# Side-chain substitutions in a nanobody modelled against FliW

A phenylalanine on one strand of the flagellar assembly factor FliW from Jonesia marks the site examined here. Leucine, valine and proline extend it into a nonpolar patch, with acidic and basic side chains nearby. The binder was a nanobody (VHH), numbered sequentially along its chain rather than by an antibody scheme.

Target sequence: MTIPHTLTFLAPLPGIGVMNEVTVEPLDDAGLLFAARDQSDRRLFLLDPAPYFQDYTPTLTGETLSELGTDTPDIYVIVTPGGEHSGPSANLLAPIAVNPVSHAALQVILADEWPVRAPLTAA

Starting nanobody: EVQLVESGGGQVETGGSLRLSCQASGSIDDLDNVAWFRQRPGKEREFVATITIELRYLTYGSSVKGRFTISRDNAKSTVYLQMNSLKPEDTAVYYCYAQERTTRSWGQGTQVTVSS

Predicted complex (target, then binder):
Amino acid sequence: MTIPHTLTFLAPLPGIGVMNEVTVEPLDDAGLLFAARDQSDRRLFLLDPAPYFQDYTPTLTGETLSELGTDTPDIYVIVTPGGEHSGPSANLLAPIAVNPVSHAALQVILADEWPVRAPLTAA
Amino acid sequence: EVQLVESGGGQVETGGSLRLSCQASGSIDDLDNVAWFRQRPGKEREFVATITIELRYLTYGSSVKGRFTISRDNAKSTVYLQMNSLKPEDTAVYYCYAQERTTRSWGQGTQVTVSS
Repeated sequence: MTIPHTLTFLAPLPGIGVMNEVTVEPLDDAGLLFAARDQSDRRLFLLDPAPYFQDYTPTLTGETLSELGTDTPDIYVIVTPGGEHSGPSANLLAPIAVNPVSHAALQVILADEWPVRAPLTAA
Repeated sequence: EVQLVESGGGQVETGGSLRLSCQASGSIDDLDNVAWFRQRPGKEREFVATITIELRYLTYGSSVKGRFTISRDNAKSTVYLQMNSLKPEDTAVYYCYAQERTTRSWGQGTQVTVSS
């Protein structure tokens, strides 16, 4: 799975707000962890969750897939820094779905129960 | 562009230890990640270890995991590679690498030689 160098968010991100267009740069050798920055230099950390969370099977609604313009979106998750006693964590409840052709992106809050702060361990 | 200067290389016997240093020209906190790569004789440059600065997330190449530790000292603007249980196949030029947004910087390299 290859993340586009630019993503265009079709709607504000829940809890974060409007980011519109972001530029994406890989942060690791394996190409699994990314920094995404908008024009205001706000930054998100994104992760390809498949190597880290092999049981993660997010289900998107047909309405979401239609809005995104693809039946086969690529899935990424937001990673946040840990606190004093925890490492970084991934939000598996609210992934970023990406149309790999158009580069359109949406953050989706899933109907199924997934952890908001899943610990990020080596894949 | 950040400037990186490696030091701490040298010759050591099998089973020994060395600590490499990579001093950055600016604050470590301004960087996205810092990493070590190495180039063994006749081989392509290969990944050794990285630290994603803000996340404090560490990853290691499979051949060094458990033996090498990457760390940082912000007061000295320095990233370290502690290399333990060294083997002859660890003989290489070790390069410090840093990423700041789209800019990628490399140090000059420091030679590590592990003798039998």

All structures and outcomes were computed, with each predicted complex assessed at its interface, and none was measured. Each variant was built from and compared with the reference, meaning the best design up to that point.

## R56->Q

In CDR2, binder R56 formed a hydrogen bond to the backbone of target G82. With R56->Q in place, the target was predicted to be engaged far worse than by the reference, which was retained. The variant could not be positioned reliably. Glutamine can donate hydrogen bonds, but may have lacked the reach or charge suited to this loop.

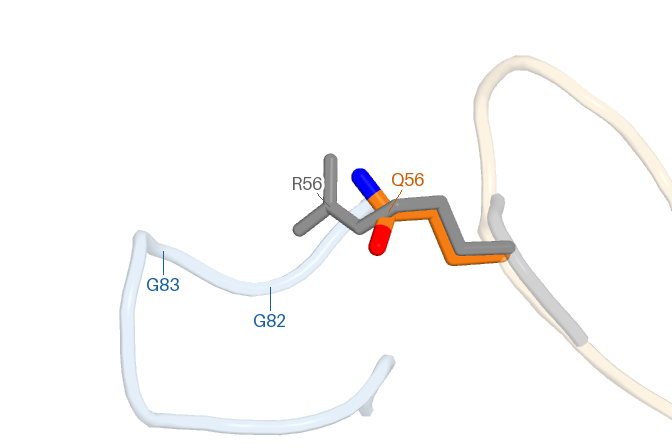
R56->Q beside target G82 and G83, with the old side chain gray, the new one orange and target residues blue. Only one of the repeated predictions is pictured each time, with dashes for its possible hydrogen bonds; only those that persist from model to model count as bonds in the text.

## Y57->F

Binder Y57, also in CDR2, rested against target P88 and L120. Y57->F improved predicted binding, and this variant became the reference. The phenylalanine kept those partners and added target Y52, T121 and A122, while binder E54 gained contact with target P81. Removing the hydroxyl probably let the ring settle into largely nonpolar surroundings.

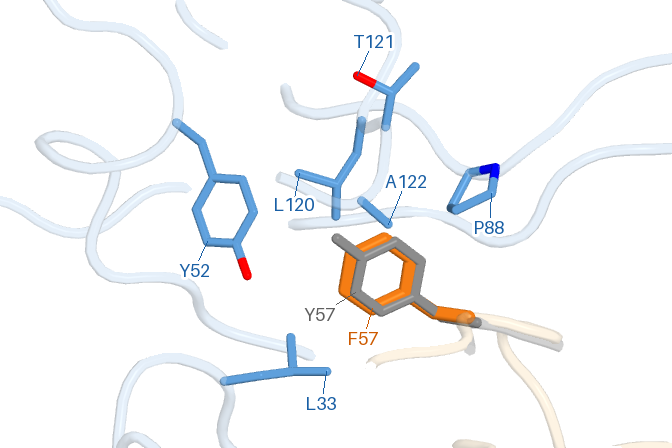
Y57->F with target L33, Y52, P88, L120, T121 and A122.

## R101->G

In CDR3, binder R101 formed a salt bridge with target D41, although it lay close to the like charge of target R37. For R101->G, the prediction was much weaker binding, and the reference stood. Glycine only grazed target E25 and R37. Binder D32 gained a salt bridge with target R43, but this apparently could not offset losing the one to D41.

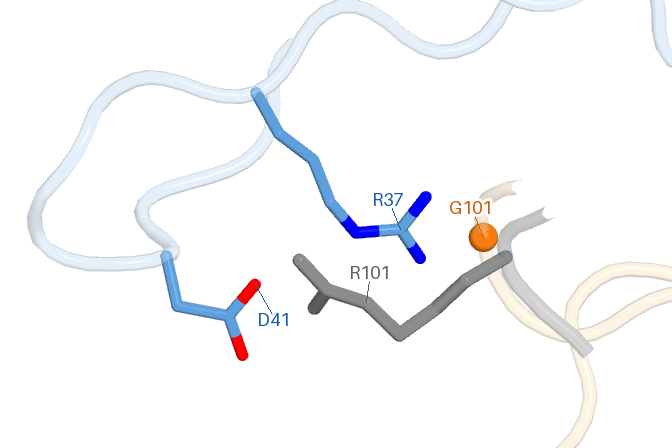
R101->G with target R37 and D41.

## E100->R

The adjacent binder residue, E100, had no consistent contact with the target. With E100->R, the nanobody ranked alongside the reference in predicted binding, and the substitution was not kept. The arginine found no lasting partner either, which probably explains why reversing the charge mattered so little in this setting.

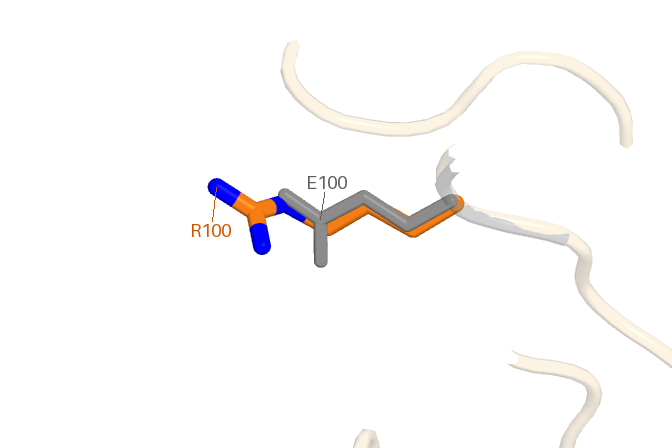
E100->R, with no target residue near enough to be drawn.

## Q99->R

Binder Q99, in CDR3, was hydrogen-bonded to the backbone of target P26. With Q99->R in place, modelled engagement was far poorer than for the reference, which remained unchanged. No dependable binding geometry emerged. A longer, charged side chain may have been unable to reproduce the glutamine's fit against the backbone.

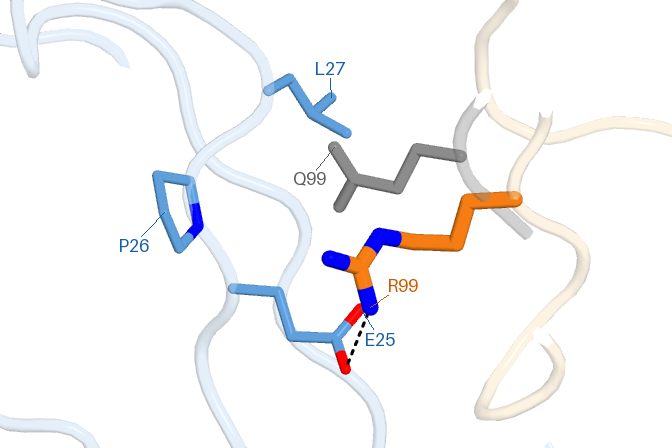
Q99->R with target E25, P26 and L27.

## R56->T

In the current reference, binder R56 made only slight contact with target G83. R56->T sharply reduced predicted binding and was discarded. Threonine had no persistent partner, and binder F57 lost target T121, although binder T52 gained target L27. Both replacements for R56 were shorter and neutral, suggesting that length or charge mattered, though its slight contact does not explain so large a loss.

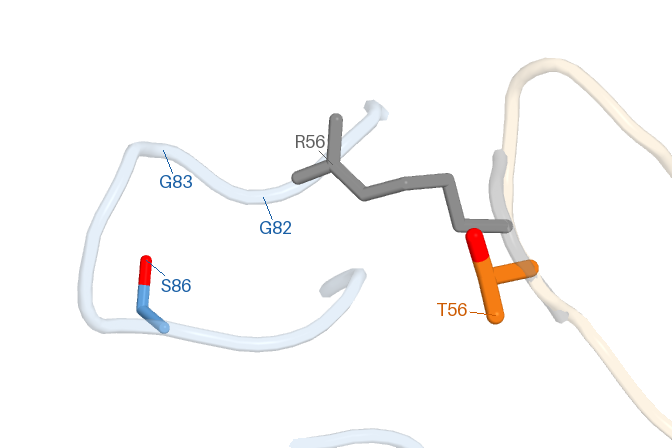
R56->T with target G82, G83 and S86.

## Q99->V

Q99->V placed a small, branched side chain where the binder's glutamine had bonded to the backbone of target P26. The likely result was much weaker binding, so the reference was kept. The complex could not be modelled with confidence. Valine has no side-chain hydrogen-bonding group, and its failure suggested that excess length or charge was not the only way to upset this position.

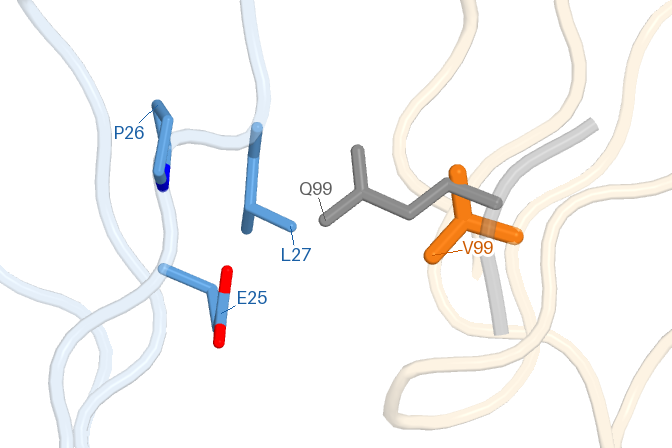
Q99->V with target E25, P26 and L27.

## D32->N

In CDR1, binder D32 lay against target L27 and formed a salt bridge with target R37. With D32->N, the nanobody ranked far below the reference as a predicted binder and was set aside. Its placement on the target was uncertain. Because asparagine is nearly the same size as aspartate, the missing negative charge was the most plausible cause.

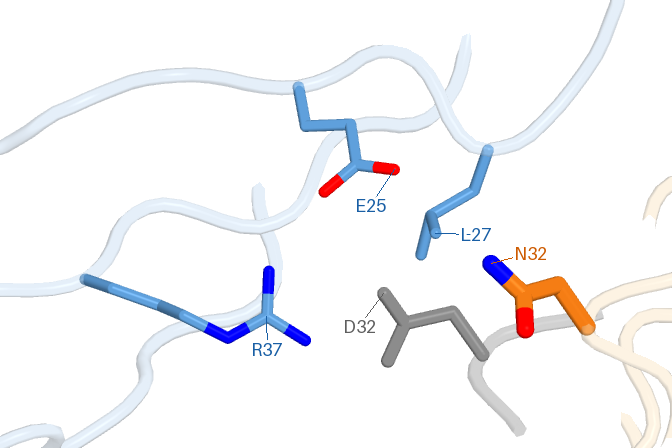
D32->N with target E25, L27 and R37.

## L55->F

Binder L55, in CDR2, nestled among target L33, F45, V79 and P81. With L55->F in place, the target was expected to be engaged far less well than by the reference, which was retained. No reliable arrangement of the complex was found. Both residues are hydrophobic, so the rigid, larger ring probably did not fit the space that leucine filled.

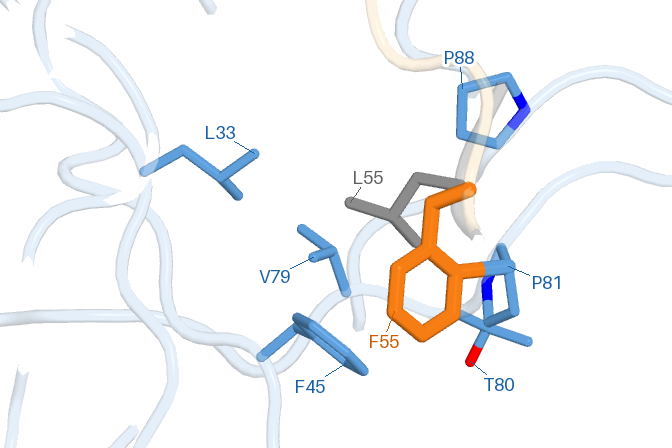
L55->F with target L33, F45, V79, T80, P81 and P88.

## Q99->F

Q99->F put an aromatic ring in place of the binder amide that bonded to the backbone of target P26. It greatly reduced predicted binding and was not adopted. Again the model gave no trustworthy placement. Charged, small nonpolar and aromatic replacements had all fared poorly, pointing to a need for glutamine's particular reach and hydrogen bonding.

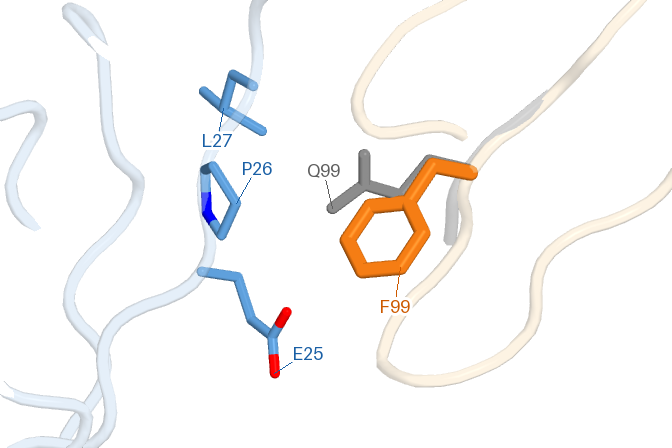
Q99->F laid onto the earlier design's pose, with target E25, P26 and L27.

## T52->I

Binder T52, in CDR2, touched target L33. The prediction for T52->I was better binding, and the variant became the reference. Isoleucine kept L33 and also reached target L27. It retains threonine's branched shape while replacing the hydroxyl with more hydrocarbon, which probably suited these leucines.

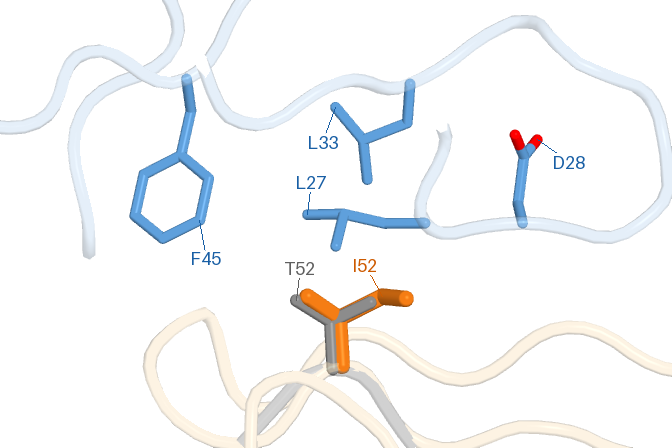
T52->I with target L27, D28, L33 and F45.

## E100->R/R101->G/T102->S

In the binder's CDR3, E100 lacked a stable partner, R101 lay against target R37 and paired with target D41, and T102 rested on target E25. With E100->R/R101->G/T102->S, the nanobody ranked above the reference in predicted binding, and all three substitutions were carried forward.

R100 took over the salt bridge to D41 and the position against R37. G101 only brushed target E25 and R37, and S102 brushed E25. Elsewhere, binder D32 gained a salt bridge with target R43, and binder I52 reached target F45. Earlier, R101->G alone had been very damaging and E100->R alone neutral. Together they apparently shifted the arginine's role by one position, perhaps helped by glycine's flexibility. The contribution of T102->S was not isolated, so the gain belonged to the combination.

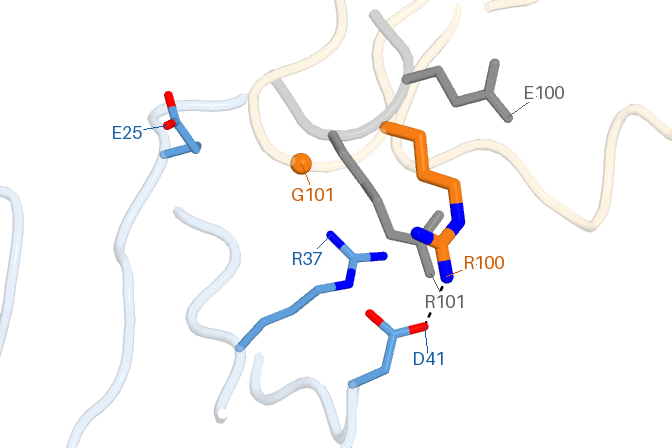
R101->G and E100->R with target E25, R37 and D41.

## L58->Y/R100->N/R104->Y

Binder L58, in CDR2, lightly touched target A122, while in CDR3 R100 formed a salt bridge with target D41 and R104 with target E25. With L58->Y/R100->N/R104->Y in place, predicted engagement fell far short of the reference, which stood. Y58 still only grazed A122, N100 just reached target R37, and Y104 had no regular partner. Binder I52 also lost target F45. The vanished salt bridges were a likely cause, but the individual effects could not be separated.

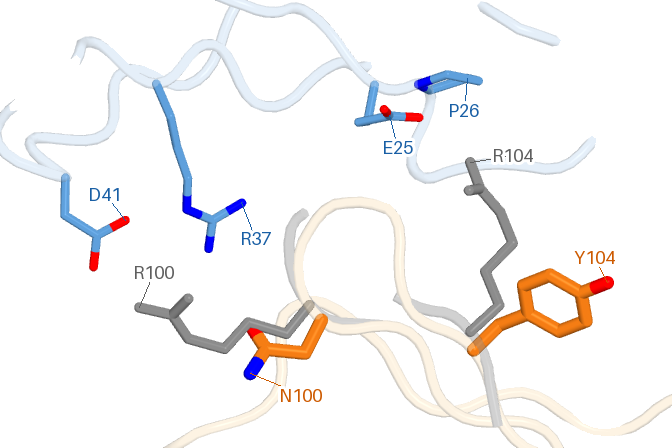
R100->N and R104->Y with target E25, P26, R37 and D41.

## N33->D/F57->Y/L58->N

Binder N33, in CDR1, was hydrogen-bonded to the backbone of target L27. Binder F57 lay among target Y52, P88, L120, T121 and A122, and L58 skimmed A122. N33->D/F57->Y/L58->N greatly weakened predicted binding, leaving the reference in place.

D33 formed a salt bridge with target R43 instead of the backbone bond, Y57 contacted only target L33 and P88, and N58 had no stable partner. Binder D32 lost target L27 and traded its salt bridge with R43 for packing and a backbone hydrogen bond there. Binder T59 bonded to the L27 backbone, and binder I52 lost L33. The interface thus appeared rearranged. Restoring the previously less favored tyrosine may have contributed, but no single substitution could be blamed.

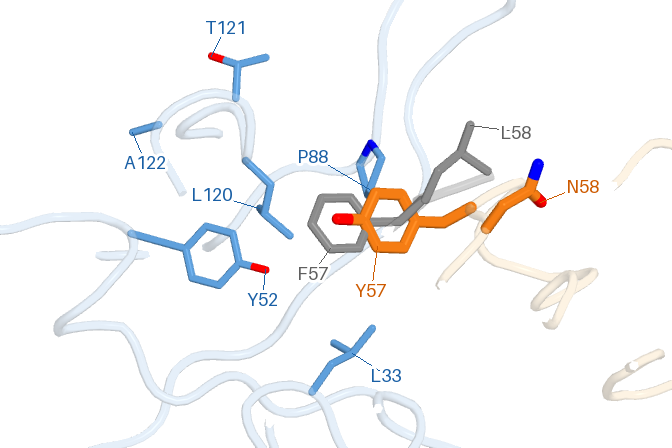
F57->Y and L58->N with target L33, Y52, P88, L120, T121 and A122.

## L58->F

Binder L58 had only a glancing contact with target A122. For L58->F, the prediction was essentially no change in binding, so leucine was kept. The ring made the same marginal contact, suggesting that extra bulk found little to engage here.

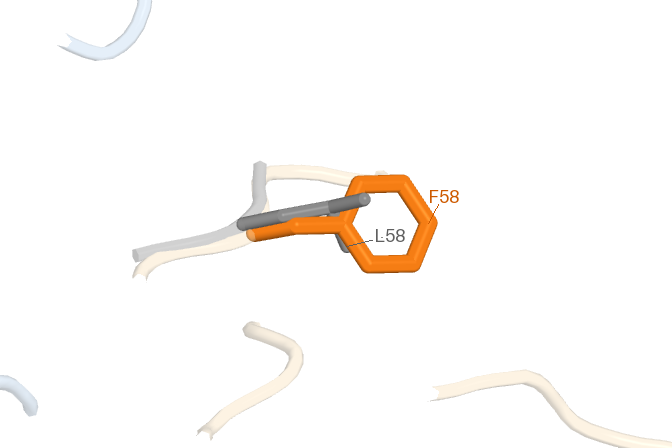
L58->F, with no target residue close enough to be drawn.

## L31->I

In CDR1, binder L31 lay just within reach of target R43. With L31->I, the nanobody ranked level with the reference in predicted binding, and the substitution was not retained. Isoleucine touched R43 just as lightly, as might be expected for an isomer at the edge of the interface.

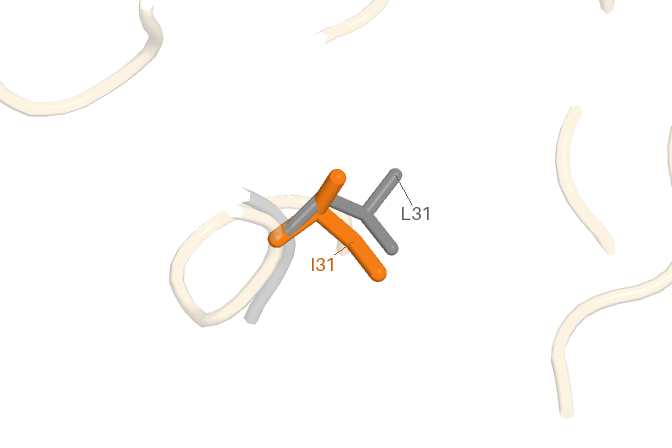
L31->I, with no target residue within drawing range.

## The resulting design

The best design carried T52->I/Y57->F/E100->R/R101->G/T102->S. Its interface was modelled with confidence, and its predicted binding was far better than that of the starting nanobody.

Final sequence: EVQLVESGGGQVETGGSLRLSCQASGSIDDLDNVAWFRQRPGKEREFVATIIIELRFLTYGSSVKGRFTISRDNAKSTVYLQMNSLKPEDTAVYYCYAQRGSTRSWGQGTQVTVSS

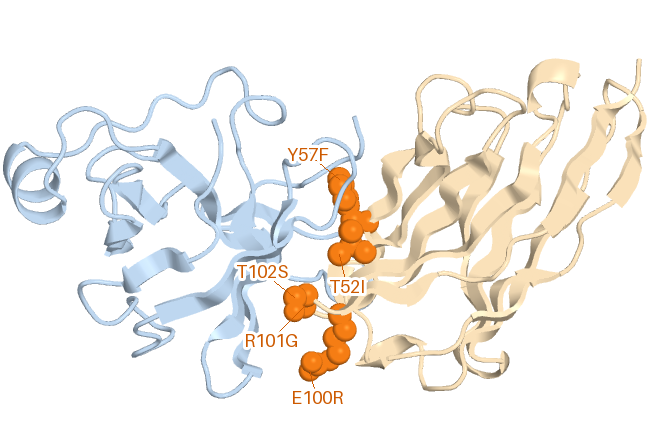
The whole final complex, with the target pale blue, the binder pale orange and side chains that differ from the start as orange spheres.

## What the predictions favored against FliW

The predictions favored a closely fitted hydrophobic CDR2. Binder I52 covered target L27, L33 and F45, L55 filled the patch around target F45, V79 and P81, and F57 lay against target Y52, P88 and L120 to A122. A hydroxyl-bearing residue at 52 or 57 was less favorable, and phenylalanine at 55 much less so.

Around this core, they favored complementary charges: binder D32 facing target R37 and R43, an arginine reaching target D41, and R104 facing target E25. That arginine did best at 100, accompanied by G101 and S102. Binder Q99 and N33 bonded to the target backbone at P26 and L27, and R56 at G83. Binder E54 paired with target R43, while framework F47 met target D29 and K65 the backbone of target A123, though these three binder positions were never varied.

The changes to avoid were neutralizing D32, replacing Q99 or R56, and leaving D41 without an arginine partner. Evidence for N33 and R104 came only from combined substitutions, and hydrophobic exchanges at the peripheral positions 31 and 58 offered no predicted benefit.